# Editing a Minibinder Against a RimI-Like Acetylase

The starting design is a 75-residue helical minibinder that rests its first two helices against a RimI-like ribosomal protein S18 acetylase from Alphaproteobacteria. All structures and binding effects described here are computed, and none has been measured.

Target sequence: MLDLKIVEAGPHHADLVAIKAYELLDELYQGKPPVTDEEVRQTCHQLFEEDPTFTALLGYGPGNKLVAMVTVTEIMALFAKGRFGLIMEFFVDPACRSQGVGECMIEEARALAKRRGWSCLELNSPGGESGKRATNFYVRQGFQEIGPMMRLNL

Starting binder: ETPKKRRTRVERVYVILDPFLNDPKPRYAKRARELIEENGSLLPADDIARYAARLRELAKTNPDAAAVARKLEAQ

Predicted starting complex, target first:
């Protein structure tokens, strides 16, 4: 397994988190993301400054290279009888694929959930060319498909 | 401005410079120049010197690193 250093991000990481989040959005929307780089940066700073429900975990590999990130939002919900965590961004450097990095980050998210008393972790598995691989990975980590995500643009 | 907030502004620069030095993407370079412009007067001279030396070494193969180094050295 690749040797990882896990860091819970603070306000000084906001620019780095925003860059990685925008890169994921840019990729997901095939170069046409619905928000700009600067809008993501502004929202990210706001999350670190004002929103106690937001947590970002960073995985650093050899040479202090950022090779993983997971962002999670705590949500109070009736079905959860309290709070659960929604994973919003999950990044693993493609060069580190199949080296246990993704598994380590999910393990860290589980530890976070335990510390916070969340009843579960949820995520939306991505579609497109990598969706099947990602879904298979999440199932191996113990996630179960619970239904499609639906969006109405306003 | 509190000492904690001032330290955070300094650390924002380092958090971007370190990944740029290890994975030199144009977006890191652009953000680094912006953060140096905004916060560079707060950086300790020793840190400026150490980062500039590392950036100049990278600049032998990466023109973005030269631009970041120039911005940093102007502080």
């Amino acid at each position: 397994m690749l040797d990882l250093k896990i860091v819970e991000a603070g306000p000084h990481h906001a620019d780095l988190v925003a860059i990685k989040a925008y890169e994921l959005l840019d990729e997901l929307y095939q170069g046409k993301p619905p928000v700009t780089d600067e809008e993501v940066r502004q929202t990210c700073h706001q999350l670190f400054e004002e929103d106690p429900t937001f947590t970002a975990l960073l995985g650093y590999g050899p040479g202090n290279k950022l090779v993983a990130m997971v962002t999670v939002t705590e949500i109070m919900a009736l079905f959860a009888k309290g709070r659960f965590g929604l994973i919003m961004e999950f990044f693993v450097d493609p060069a580190c694929r199949s080296q246990g990095v993704g598994e380590c980050m999910i393990e860290e998210a589980r530890a976070l959930a335990k510390r916070r008393g969340w009843s579960c972790l949820e995520l939306n598995s991505p579609g497109g060319e990598s969706g099947k691989r990602a879904t298979n990975f999440y199932v191996r980590q113990g996630f179960q498909e619970i239904g499609p995500m639906m969006r109405l643009n306003l | 401005e509190t000492p904690k907030k001032r330290r955070t502004r300094v650390e924002r620069v380092y958090v971007i410079l370190d990944p740029f030095l290890n994975d030199p993407k144009p977006r890191y370079a652009k953000r680094a120049r912006e953060l140096i412009e905004e916060n560079g007067s707060l950086l300790p001279a020793d840190d400026i010197a150490r980062y500039a030396a590392r950036l100049r070494e990278l600049a032998k193969t990466n023109p973005d690193a030269a631009a970041v180094a120039r911005k940093l050295e102007a502080q």

On binder helix 1, T8, E11, R12 and V15 surround the target's H12, while I16 meets target D15 and L16. On helix 2, R27, Y28 and R31 cover target I19, and L35 touches target D15. Salt bridges join binder R12 and R31 to target D15, K25 to target E23, and E38 to target R41.

Edits always name binder residues. Each variant is compared with the reference, the best design so far.

## L35F

Problem: What does L35F do on helix 2?

Solution: It is computed to be strongly unfavorable. The leucine lies against target D15, and with phenylalanine no reliable binding pose emerges. The ring may be too bulky for that spot.

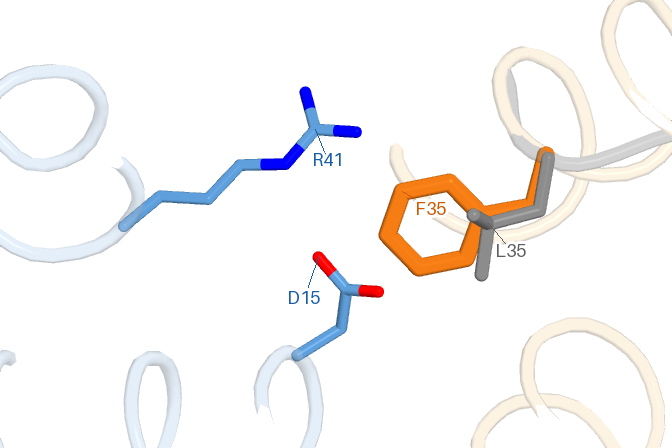
L35F near target D15 and R41, with the old side chain gray, the new one orange and target residues blue. Throughout, dashed lines are the polar contacts of just the one model drawn; only those that persist from model to model count as bonds in the text.

## V15L and E38D

Problem: How do V15L and E38D fare together?

Solution: They are expected to reduce affinity. Binder L15 keeps target H12 and H13 but loses L16, and the shorter D38 no longer reaches target R41. Contacts with target P11, G63 and K65 also disappear, suggesting that the binder shifts.

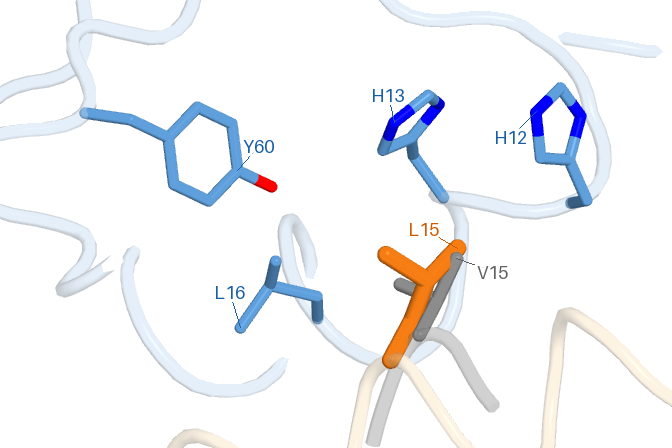
V15L with target H12, H13 and L16.

## R12Y and R27F

Problem: What follows from the aromatic edits R12Y and R27F?

Solution: Affinity is expected to fall sharply, and the binder finds no convincing pose. Tyrosine cannot reproduce R12's salt bridge to target D15, though replacing R27, beside target I19 and Y22, may also matter.

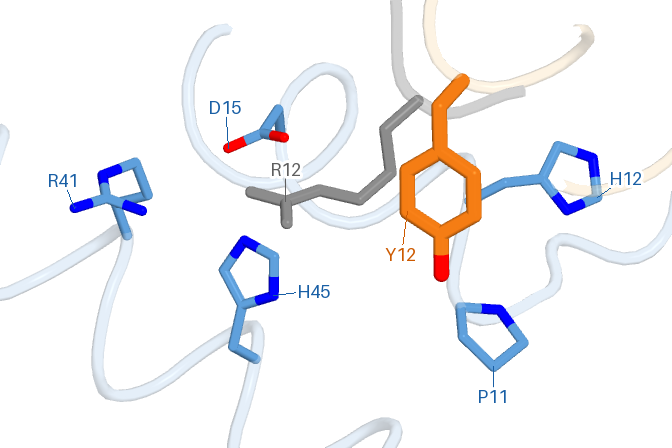
R12Y with target H12, D15 and R41.

## E34D

Problem: Does E34D matter on helix 2?

Solution: It is computed to be neutral. Glutamate only grazes target R41, so little is lost when aspartate makes no lasting contact.

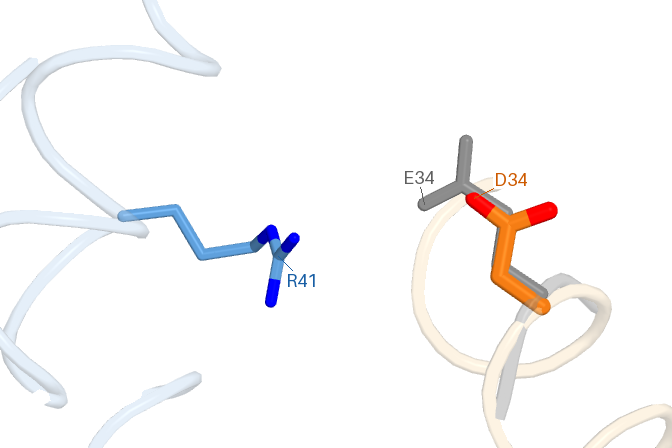
E34D beside target R41.

## R12H and K25R

Problem: What happens with R12H and the loop edit K25R?

Solution: The pair is computed to be highly unfavorable. Binder R25 keeps the salt bridge to target E23. The new histidine hydrogen-bonds to the backbone of target P11 but gives up the D15 salt bridge, while binder T8 and V15 slip off target H12. Position 12 is therefore the likelier cause.

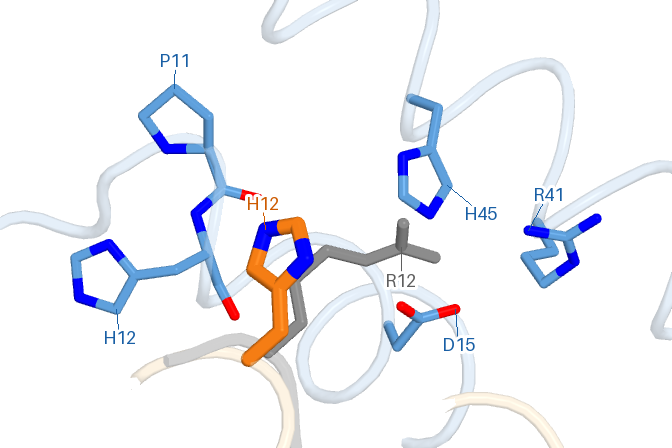
R12H with target P11, H12 and D15.

## Y28D and E38L

Problem: How does helix 2 respond to Y28D and E38L?

Solution: The variant is expected to reduce affinity greatly, and its pose is uncertain. Aspartate puts a charge where a ring covered the nonpolar target L16 and I19, and leucine cannot pair with target R41. Either could contribute.

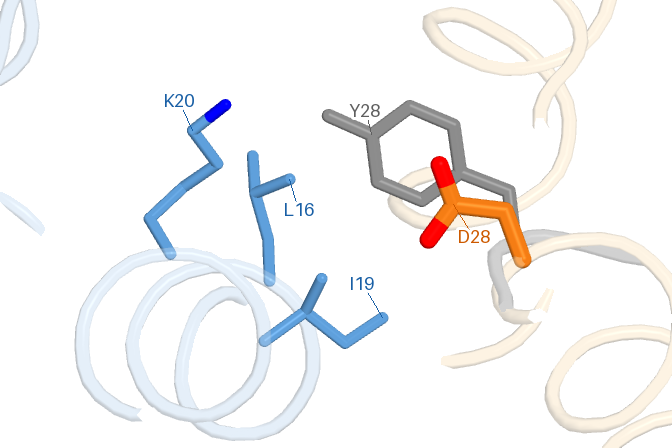
Y28D overlaid on the reference's pose, with target L16, I19 and K20.

## R27H and L35Y

Problem: What is the effect of R27H with L35Y?

Solution: It is computed to be very unfavorable, with no dependable pose. A ring beside target D15 echoes L35F, although the histidine may share responsibility.

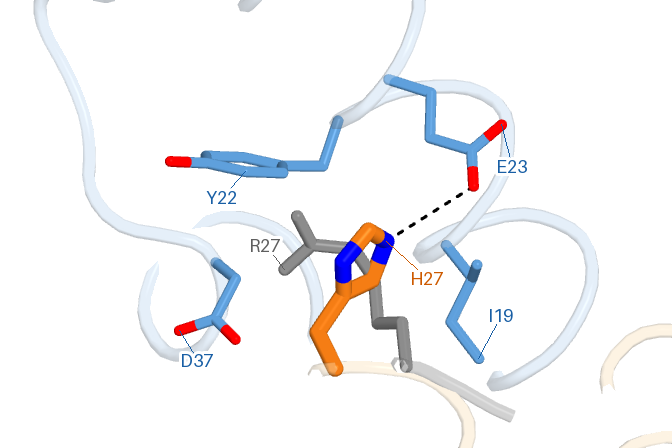
R27H with target I19, Y22 and E23.

## I16M and K25E

Problem: What comes of combining I16M and K25E?

Solution: The combination is expected to enhance affinity and becomes the reference. The longer, flexible methionine keeps target D15 and L16 and also reaches I19. Binder E25 pairs with target K20 but sits near the like-charged E23, reversing the lysine's situation. Binder Y28 also gains a hydrogen bond to target K20, while P19 and N22 settle against target L16 and N64, respectively.

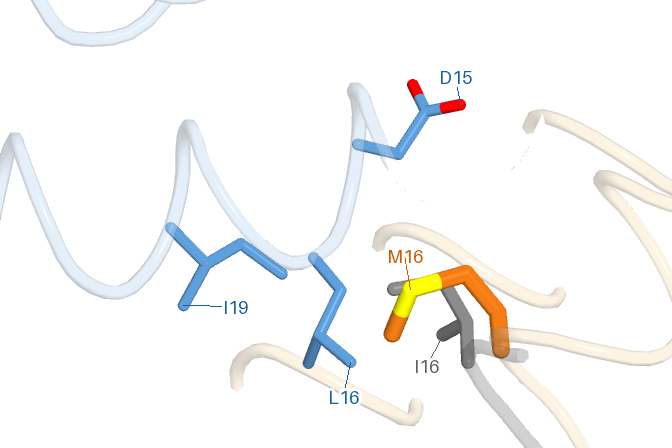
I16M with target D15, L16 and I19.

## D46E

Problem: What does D46E do on helix 3?

Solution: Predicted affinity is essentially unchanged. Neither side chain holds a contact with the target.

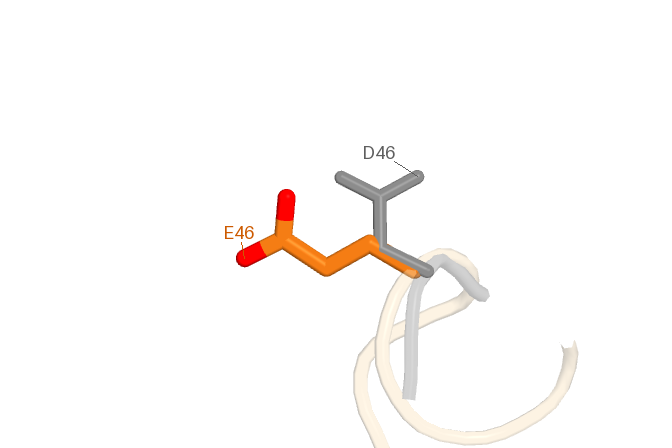
D46E, with no target residue close enough to draw.

## R27V

Problem: How does R27V fare on helix 2?

Solution: It is computed to be favorable and is carried forward. In the reference, arginine touches target I19 and Y22 and forms a salt bridge with E23, whereas valine touches only I19. Fewer contacts do not explain the gain, but a compact nonpolar group may suit that neighbor better.

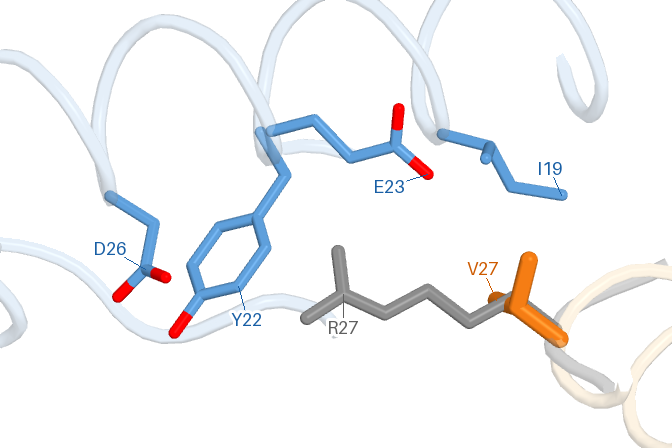
R27V with target I19, Y22 and E23.

## E25K and A52S

Problem: What changes with E25K and A52S?

Solution: Little changes in expected affinity. The restored lysine loses the salt bridge to target K20, and position 52, on helix 3, stays off the interface.

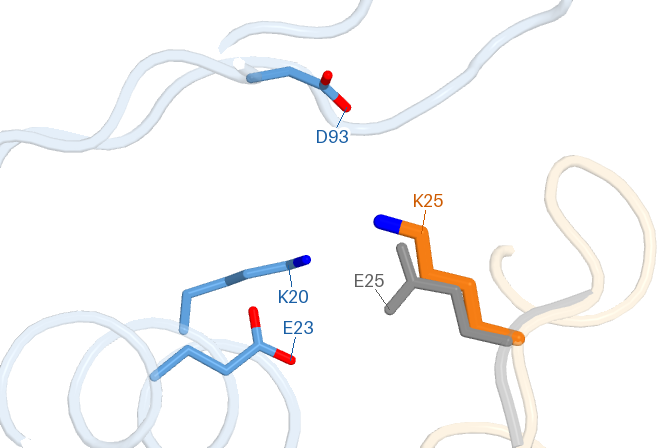
E25K with target K20, E23 and D93.

## E25K

Problem: What about E25K alone?

Solution: This too is computed to be neutral, despite placing like charges together at target K20. The reference keeps E25, but this tolerance hints that M16 mattered more in the earlier pair.

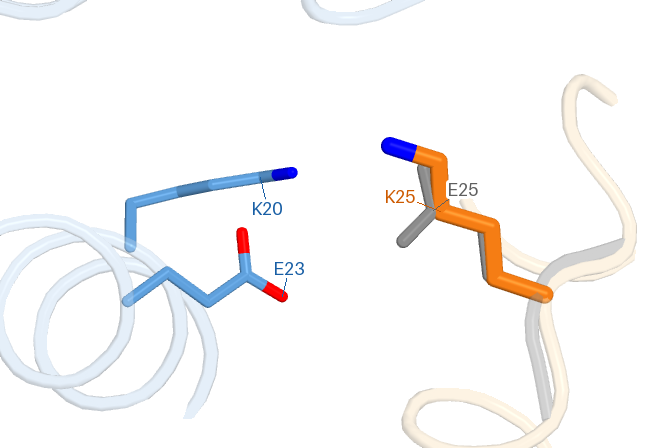
E25K with target K20 and E23.

## Y28W and L35F

Problem: How do the larger side chains of Y28W and L35F fare?

Solution: A large drop in affinity is expected, and no trustworthy pose appears. Tryptophan lacks the hydroxyl that tyrosine can offer target K20. However, L35F was damaging by itself, so tryptophan's own effect is unknown.

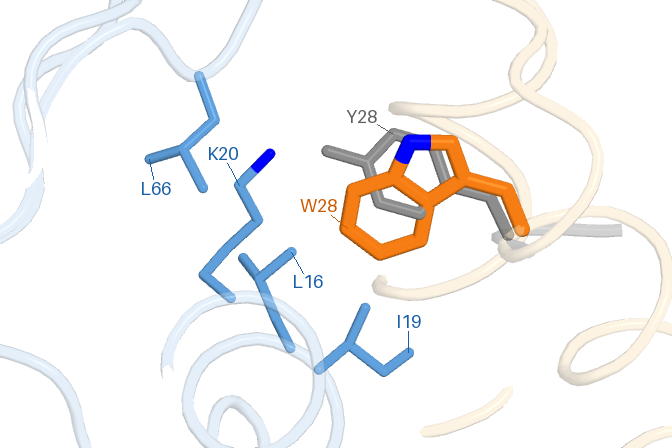
Y28W with target L16, I19 and K20.

## E11D and R31M

Problem: What results from E11D with R31M?

Solution: The pair is computed to be about neutral. Binder D11 still touches target H12, and M31 still lies against target D15, I19 and R41. Losing the D15 salt bridge may be offset by removing arginine's repulsion with R41, which now pairs with binder E34 and E38.

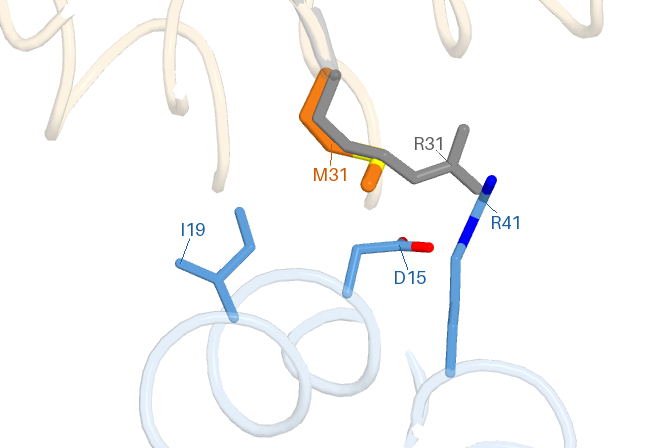
R31M with target D15, I19 and R41.

## R12N and Y28Q

Problem: What do the amide edits R12N and Y28Q bring?

Solution: They are expected to reduce affinity severely, leaving no credible pose. Gone are R12, which pairs with target D15 and by now hydrogen-bonds to H45, and the ring covering target L16, I19 and K20. Their individual shares cannot be separated.

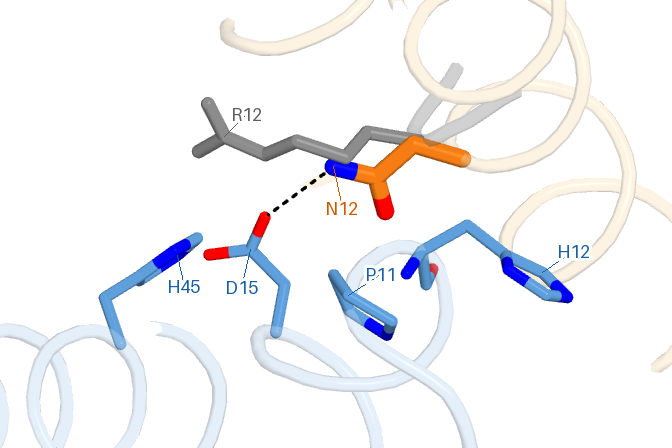
R12N with target H12, D15 and H45.

## P19A and R50K

Problem: How does P19A on helix 1 combine with R50K on helix 3?

Solution: The variant is computed to be strongly favorable and becomes the reference. Contacts offer no explanation: alanine merely brushes target L16, which proline rested against, and position 50 stays clear of the target. Replacing proline may steady helix 1 by restoring a backbone hydrogen bond, but neither edit is tested alone.

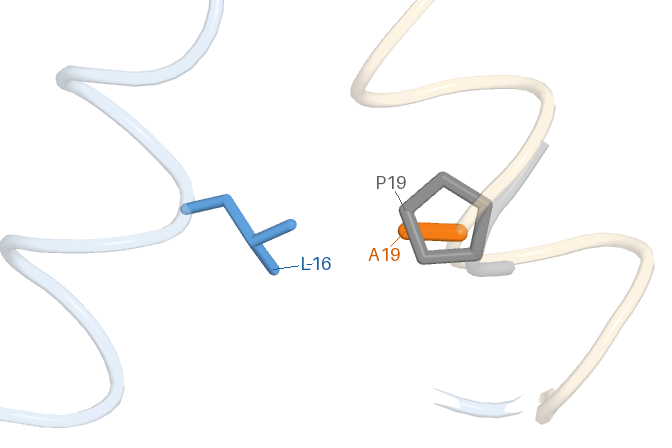
P19A beside target L16.

## E11N and D47A

Problem: What do E11N and D47A do?

Solution: Expected affinity stays about level. Asparagine preserves the contact with target H12, and position 47, on helix 3, makes no lasting contact either way.

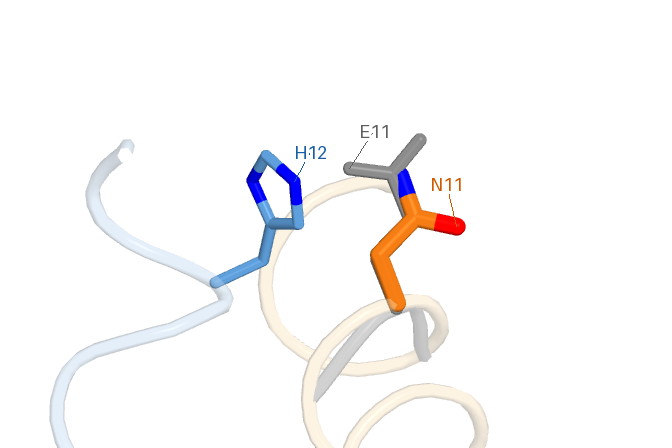
E11N beside target H12.

## The final design

The best design carries I16M, P19A, K25E, R27V and R50K. Its pose is predicted with confidence, and its expected affinity is far above that of the start.

Final binder: ETPKKRRTRVERVYVMLDAFLNDPEPVYAKRARELIEENGSLLPADDIAKYAARLRELAKTNPDAAAVARKLEAQ

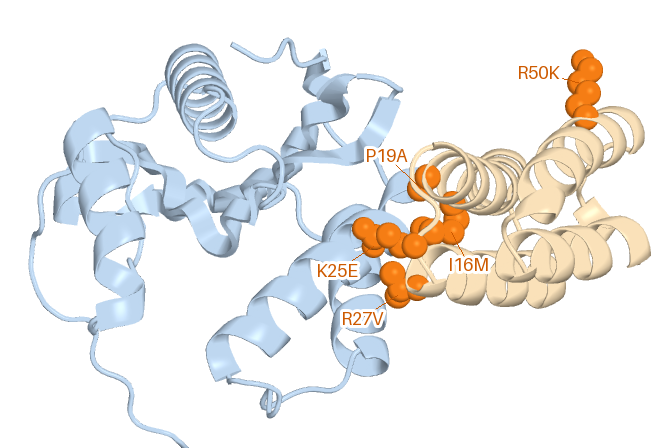
The final complex, with the target pale blue, the binder pale orange and side chains that differ from the start as orange spheres.

## What this target wants

The predictions favor nonpolar cover for the target's L16 and I19: flexible methionine at binder position 16, compact valine at 27 and tyrosine at 28, which also hydrogen-bonds to target K20. Around target H12, they favor keeping T8, V15 and especially R12, which reaches target D15 and H45. Every variant replacing R12 or Y28 fares much worse, though always alongside another edit.

Position 35 appears to need a modest aliphatic side chain such as leucine, so avoid aromatic rings there. Alanine at 19, introduced with K50, is favored over proline, possibly for the sake of the helix.

Charge appears negotiable at binder positions 11, 25 and 31, and the helix 3 edits make no direct contribution to the interface. In these models, a well-fitted helical face seems to matter more than adding salt bridges at its rim.